# Swapping side chains on a nanobody against ribonuclease VapC

The target is the bacterial ribonuclease VapC: MIVLDTHAFLWWGQRNRRLTRAALRAIERSPRRGVAAVTLWELARLAEQQRIKVDVDIEAWLEEALAQEGVELLPITPGVAARSTRLGAFHADPADRLIVATALVHDVPLVTADSAITDSGVVETIW

The starting nanobody is: QVQLVESGGGLVQAGGSLRLSCAASGSGLNIFEMGWYRQAPGKQREVVATSSKSGKTIYADSVKGRFTISRDNDKNTVDLQMNNLKPEDTADYYCRAVIKRGIFLFESYWGQGTQVTVSS

In silico complex, binder last:
């Protein structure tokens, strides 16, 4: 399994060319594509802010995003919540901390374009 | 090609009721959402009610408790039961169908509209 951060999940669904060949290959070769629960909130917020165009019901749109092949919604468990507070020198907003903690609890790499996450070394990343 | 056929508009007294109906036809009908929109003279088109394929419904605040949307997925129809009509509900009413063509790829189709006039 791999975990997709919010933009990787969005861009994969869009077939957006912002995904690198390595990121796309890693996503498509994995039978299971984990999505942190907080990613749904981030997508809804991006739609509210008109940063992404969603001209249908947002809840139904999120359901269709999760219905993609091999996608698994990963909850904010007690382990994920606790780990998100113990990321050492990694300084990020709560959403990024929860996404990174989700990948760490499942012991899998994170697909992300965020250099702050990659440079932190707190989690194995793919890009 | 998708076609939408609306019916049921007309003239009604305030407090009265109307039922609008819309049927979608064509090939490749993966209907994600159907809904009713309205446009009063000099105003922008606004959402009235929508129904998703799963049956989730959303209403504009101005019509909650008075209007009921219903959808038949087998017949590809959407109806709008409009009760306790007010002069402010006077508008052209348009059916919309949203067709899913791929992941995050949606196309909208519109009916020709049906006039609803509510007299005081």
């Amino acid at each position: 399994m791999i975990v997709l951060d919010t933009h990787a999940f969005l861009w994969w669904g869009q077939r957006n060319r912002r995904l690198t060949r390595a990121a796309l290959r890693a996503i498509e070769r994995s039978p299971r594509r984990g999505v942190a629960a907080v990613t749904l909130w981030e997508l809804a917020r991006l739609a509210e802010q008109q940063r992404i165009k969603v001209d249908v019901d947002i809840e139904a749109w999120l359901e269709e995003a999760l219905a993609q092949e091999g996608v698994e919604l990963l909850p904010i468990t007690p382990g994920v919540a606790a780990r998100s507070t113990r990321l050492g020198a990694f300084h990020a907003d709560p959403a990024d901390r929860l996404i990174v903690a989700t990948a760490l609890v499942h012991d899998v790499p994170l697909v992300t374009a965020d250099s702050a996450i990659t440079d932190s070394g707190v989690v194995e990343t793919i890009w | 090609q998708v076609q939408l056929v609306e019916s049921g508009g007309g003239l009604v007294q305030a407090g009265g009721s109307l039922r609008l109906s819309c049927a979608a036809s064509g090939s490749g009908l993966n209907i994600f959402e159907m809904g009713w929109y309205r446009q009063a003279p000099g105003k922008q088109r606004e959402v009235v009610a929508t129904s998703s394929k799963s049956g989730k419904t959303i209403y504009a605040d101005s019509v909650k408790g008075r209007f009921t949307i219903s959808r038949d997925n087998d017949k590809n129809t959407v109806d709008l039961q409009m009760n306790n009509l007010k002069p402010e509900d006077t508008a052209d009413y348009y059916c919309r169908a949203v067709i899913k063509r791929g992941i995050f790829l949606f196309e909208s189709y519109w009916g020709q509209g049906t006039q609803v006039t509510v007299s005081s």

The site combines an acidic stretch of VapC, including Asp55, Asp57, Glu59 and Glu64, with a largely nonpolar helical surface around Leu10, Gly13, Trp61 and Ala65. The nanobody meets it with three loops, CDR1, CDR2 and CDR3. Numbering is sequential along each chain.

All structures and outcomes here are computed predictions, with nothing measured in a lab. Each design is built on and compared with the best so far, called the baseline.

## S54K/R96Y

Pairing S54K in CDR2 with R96Y in CDR3 is predicted to destabilize the complex. Ser54 has no steady contact, but Arg96 forms a salt bridge with target Asp55 and hydrogen bonds to its backbone. Losing that charge is a plausible cause, though the design has no reliable pose to confirm it.

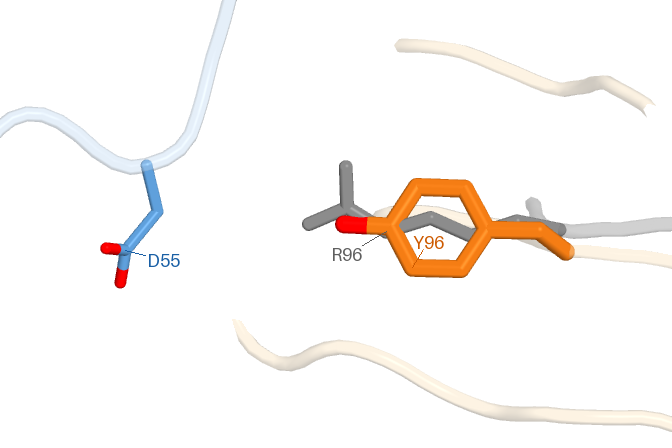
R96Y beside target Asp55, with the old side chain gray, the new one orange and the target blue. These views use one predicted model apiece and draw its polar contacts as dashes; the discussion ignores those that don't recur across predictions.

## F104L

The CDR3 swap F104L is predicted to destabilize the complex. Phe104 rests against target Leu10, Gly13, Gln14, Trp61 and Ala65. The smaller leucine may cover too little of that surface in this background, but its placement is uncertain.

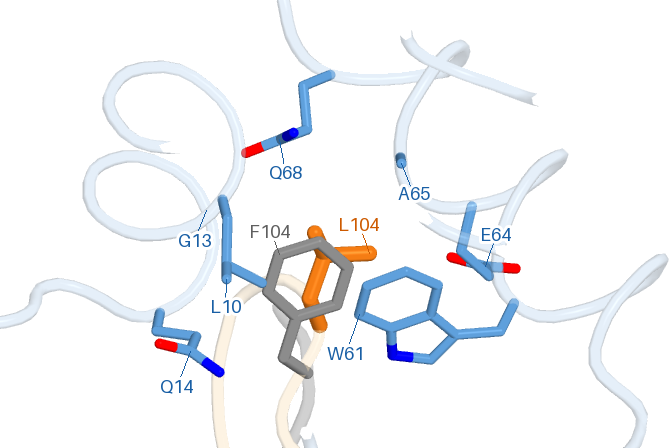
F104L among target Leu10, Gly13, Gln14, Trp61 and Ala65.

## F32H/I103M/F104Y

Strong destabilization is predicted for F32H in CDR1 with I103M and F104Y in CDR3. In the baseline, Phe32 touches target Val56, Ala60 and Glu64, while Ile103 meets Gly13 and Gln68. Making both phenylalanines more polar may spoil their packing, but no dependable pose emerges and no single swap can be blamed.

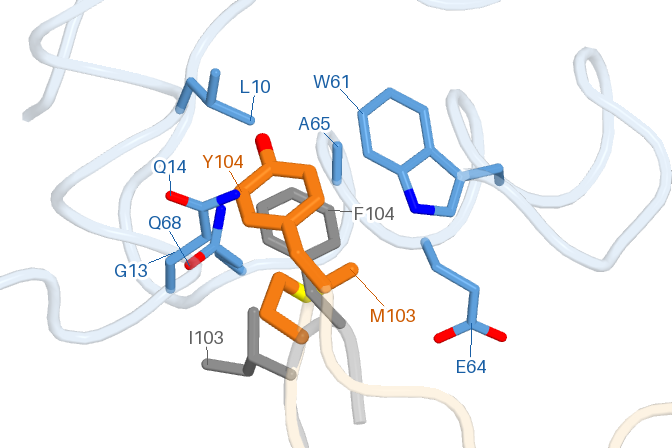
F104Y and I103M near target Gly13, Trp61 and Gln68.

## K100A

Trimming a CDR3 lysine with K100A is predicted to destabilize the complex. Alanine cannot replace the salt bridge from Lys100 to target Glu64, and the nanobody's position becomes uncertain. The starting interface may depend on that charge pair.

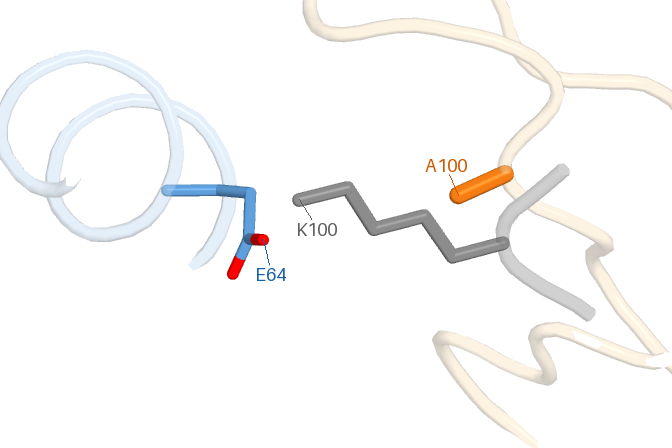
K100A beside target Glu64.

## G28N/K56R

Together, G28N in CDR1 and K56R in CDR2 are predicted to destabilize the complex sharply, so the starting nanobody remains the baseline. Lys56 pairs with target Asp57 and Glu59, while Gly28 makes no lasting contact. Arginine keeps the charge, so lost glycine flexibility could be responsible, though without a clear pose the contacts give no answer.

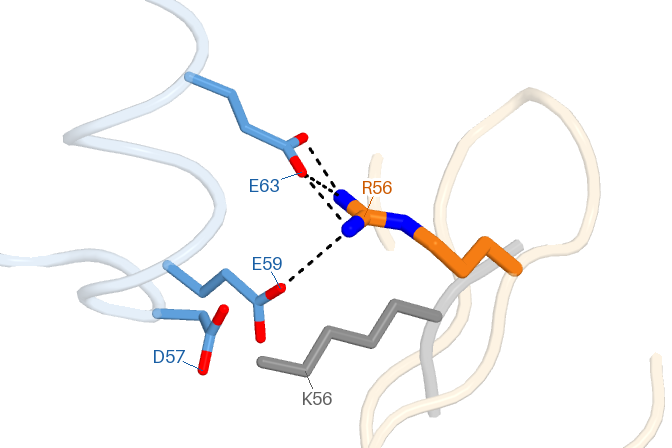
K56R near target Asp57, Glu59 and Glu63.

## K56R/I58R

The CDR2 pair K56R/I58R is predicted to stabilize the complex and becomes the baseline. Where Ile58 only rests against target Asp57, Arg58 forms salt bridges with Asp57 and Glu59. Position 56 shifts its bridges from those two target residues to Glu59 and Glu63. Extra positive charge probably suits this acidic patch, although the credit belongs to the pair.

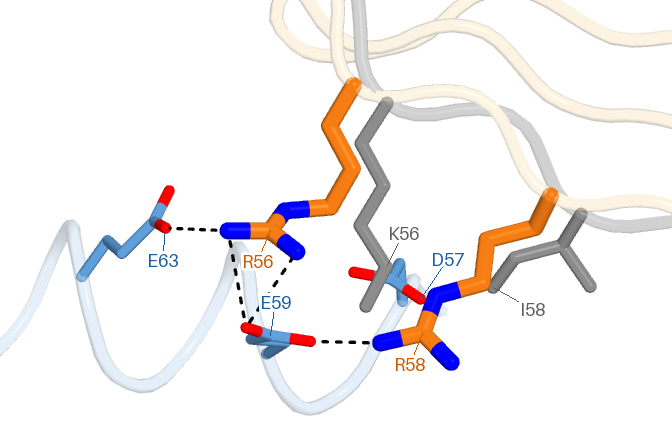
K56R and I58R with target Asp57, Glu59 and Glu63.

## R58Y/F104Y

Introducing two tyrosines, R58Y/F104Y, is predicted to destabilize the complex. Tyr58 gives up the arginine's salt bridges and finds no steady partner. Tyr104 keeps most of the phenylalanine's contacts but loses target Leu10. The missing charge is a likely cause, though either swap could contribute.

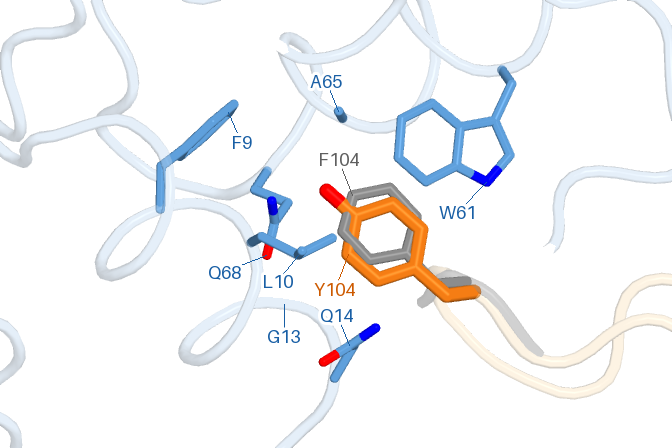
F104Y among target Leu10, Gly13, Gln14, Trp61 and Ala65.

## R96K

The prediction for R96K is a less stable complex, with no trustworthy pose. Lysine is still positive, but it lacks the reach and the flat array of hydrogen bond donors that arginine offers. Engaging both the side chain and backbone of target Asp55 may take more than charge.

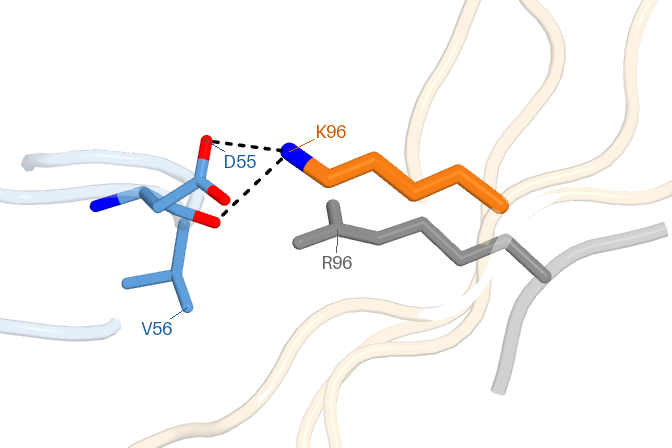
R96K beside target Asp55 and Val56.

## F104L with Arg56 and Arg58

On this baseline, F104L is predicted to stabilize the complex, and it is carried forward. Leu104 keeps target Gly13, Trp61 and Ala65, while trading Leu10 and Gln14 for Glu64. The same swap has the opposite effect in the starting nanobody, so the CDR2 arginines may anchor the binder well enough for leucine to settle.

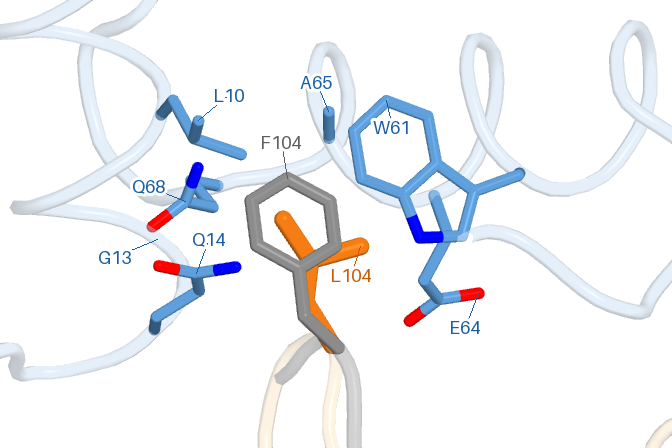
F104L among target Gly13, Trp61, Glu64 and Ala65.

## F106Y

Adding a hydroxyl in CDR3 with F106Y is predicted to destabilize the complex greatly. Phe106 lies against target Trp61, while the tyrosine design cannot be placed reliably. A buried hydroxyl needs a partner, and it may fail to reach one in this background.

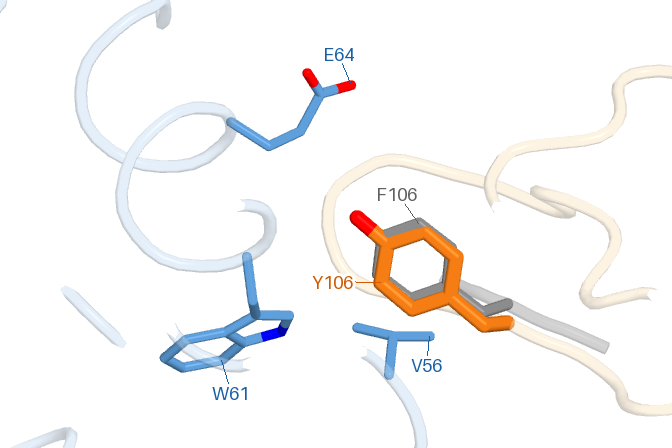
F106Y near target Val56, Trp61 and Glu64.

## E33T/S54P/F106S

With one swap in each loop, E33T/S54P/F106S is predicted to destabilize the complex severely. In the baseline, Glu33 touches target Val56 and hydrogen bonds to the Asp57 backbone, Ser54 grazes Glu63, and Phe106 meets Trp61. Shorter side chains could lose contacts and proline could distort CDR2, but the uncertain pose leaves these possibilities open.

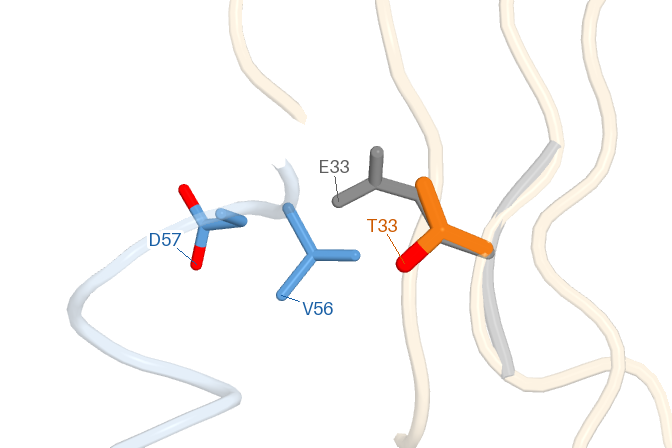
E33T laid onto the baseline pose, beside target Val56 and Asp57.

## F32L/S52G/L104W

A large loss of stability is predicted for F32L/S52G/L104W. Leu32 keeps the phenylalanine's partners, Gly52 in CDR2 loses a faint contact with target Ala60, and binder Glu33 leaves target Val56. Trp104 trades target Glu64 for Leu10 and Gln14 and hydrogen bonds to the Trp61 backbone. These modest changes do not explain so large a drop.

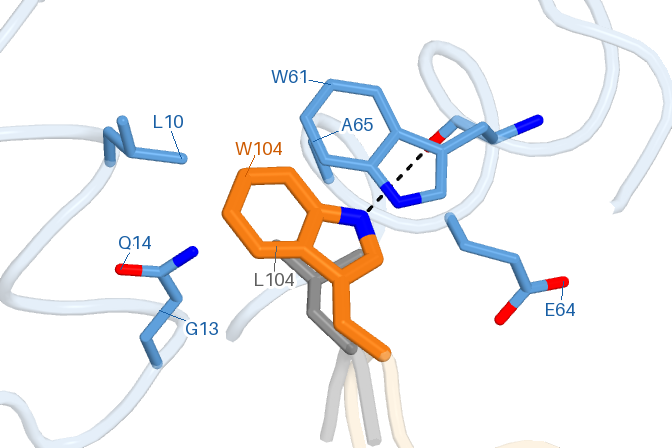
L104W among target Leu10, Gly13, Gln14, Trp61 and Ala65.

## R56Y/V98W/I103Y

The aromatic swaps R56Y/V98W/I103Y are predicted to destabilize the complex strongly, and no clear pose results. Tyrosine cannot reproduce the salt bridges from Arg56 to target Glu59 and Glu63. In CDR3, large rings may also crowd the places where Val98 meets target Val56 and Ile103 meets target Gly13 and Gln68.

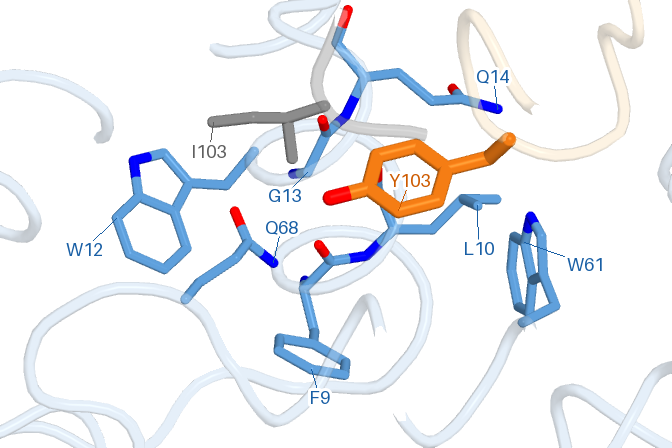
I103Y laid onto the baseline pose, near target Phe9, Trp12, Gly13 and Gln68.

## S52A/K100A/F106Y

Combining S52A/K100A/F106Y is predicted to stabilize the complex greatly, and all three swaps enter the baseline. Tyr106 keeps target Trp61, adds Val56, and hydrogen bonds to both the side chain and backbone of Asp55. Ala100 still touches target Glu64 without the salt bridge, and Ala52 grazes Ala60 as serine does.

Elsewhere, binder Asn30 gains a hydrogen bond to target Glu64, and Phe32 reaches target Trp61. Leu104 leaves target Glu64, while Glu33 leaves target Val56 and sits near the like charge of Asp57. K100A and F106Y each fare worse alone on earlier baselines, so the swaps appear to cooperate, perhaps because the alanines let the loops shift and give the hydroxyl a partner.

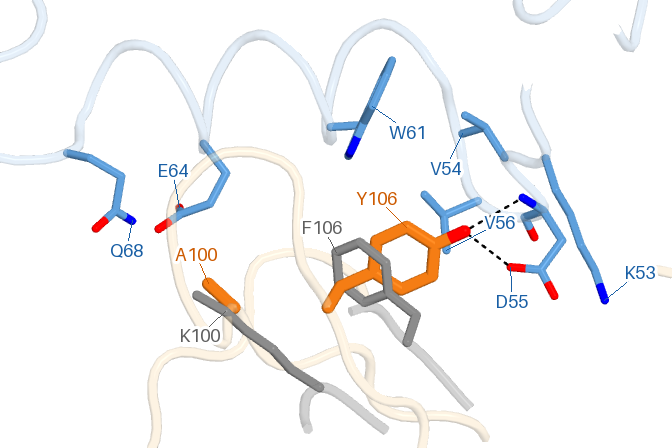
F106Y and K100A with target Asp55, Val56, Trp61 and Glu64.

## R101F

In CDR3, R101F is predicted to destabilize the complex heavily. Arg101 makes a backbone hydrogen bond with target Arg15, which phenylalanine could in principle keep. That contact alone does not explain the result, and the new design has no reliable placement.

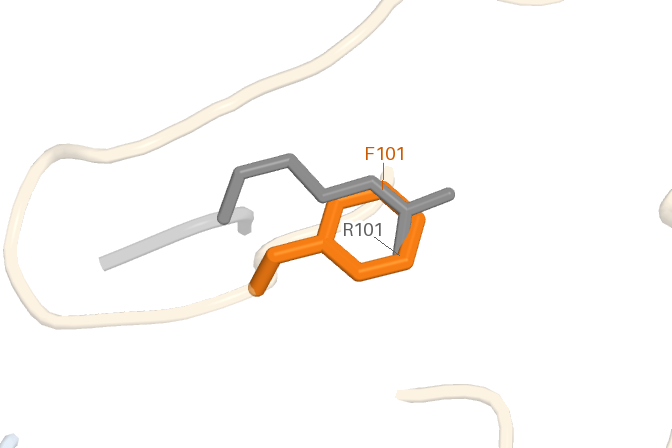
R101F laid onto the baseline pose, with no target residue close enough to draw.

## F32R/V98I

The complex is predicted to be far less stable with F32R/V98I. Phe32 lies against target Val56, Ala60, Trp61 and Glu64, and Val98 also touches Val56. Arginine would bring charge into this mostly nonpolar cluster and isoleucine would add bulk. Either might explain why no convincing pose appears.

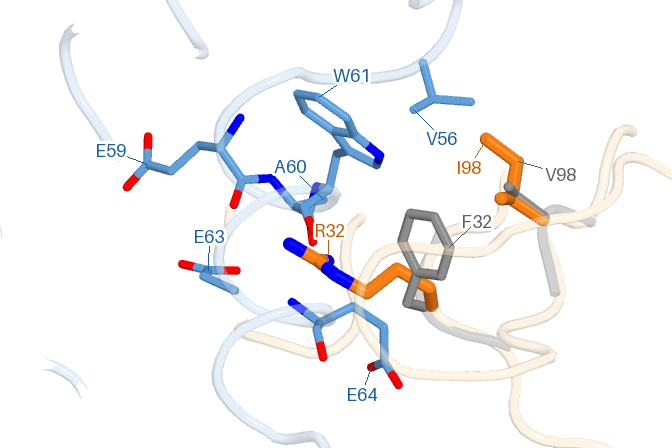
F32R and V98I laid onto the baseline pose, near target Val56, Ala60, Trp61 and Glu64.

## Y106F

Removing the hydroxyl with Y106F is predicted to destabilize the complex sharply, so tyrosine stays. Phe106 retains only target Trp61, losing Val56 and the hydrogen bonds to Asp55. Binder Asn30 and Phe32 also lose their new contacts, and Glu33 returns to its earlier ones. This single swap isolates the hydroxyl's value once Ala52 and Ala100 are present.

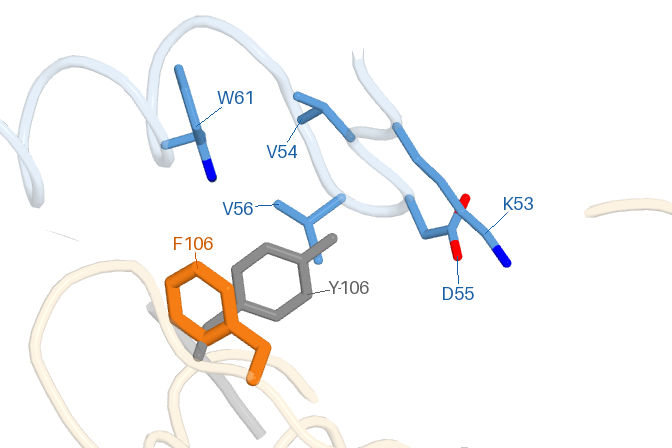
Y106F near target Asp55, Val56 and Trp61.

## What VapC wants from a binder

The overall best design carries S52A/K56R/I58R/K100A/F104L/F106Y and is predicted to form a far more stable complex than the starting nanobody, with a confidently modelled interface.

Its sequence is: QVQLVESGGGLVQAGGSLRLSCAASGSGLNIFEMGWYRQAPGKQREVVATSAKSGRTRYADSVKGRFTISRDNDKNTVDLQMNNLKPEDTADYYCRAVIARGILLYESYWGQGTQVTVSS

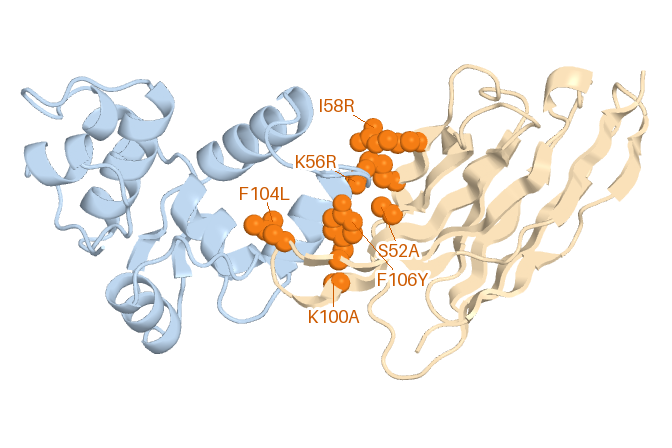
The whole final complex, with VapC pale blue, the nanobody pale orange and the changed side chains as orange spheres.

Along the acidic stretch, the predictions favor arginines: binder positions 56 and 58 facing target Asp57, Glu59 and Glu63, and position 96 facing Asp55, where even lysine falls short. For packing, they favor Phe32 and Val98 against target Val56, with medium aliphatic side chains, Ile103 and Leu104, on the helical surface around target Phe9, Gly13 and Trp61. Binder Tyr106 links the polar and nonpolar regions, and Arg101 is preferred over phenylalanine.

Some of these preferences are conditional. Leu104 is favored with the CDR2 arginines in place, and Tyr106 alongside Ala52 and Ala100. The predictions discourage giving up the interface arginines or, in that setting, the Tyr106 hydroxyl. They also disfavor polar side chains at binder position 32 and bulkier rings at 98, 103 or 104, although that evidence comes only from designs with several swaps at once.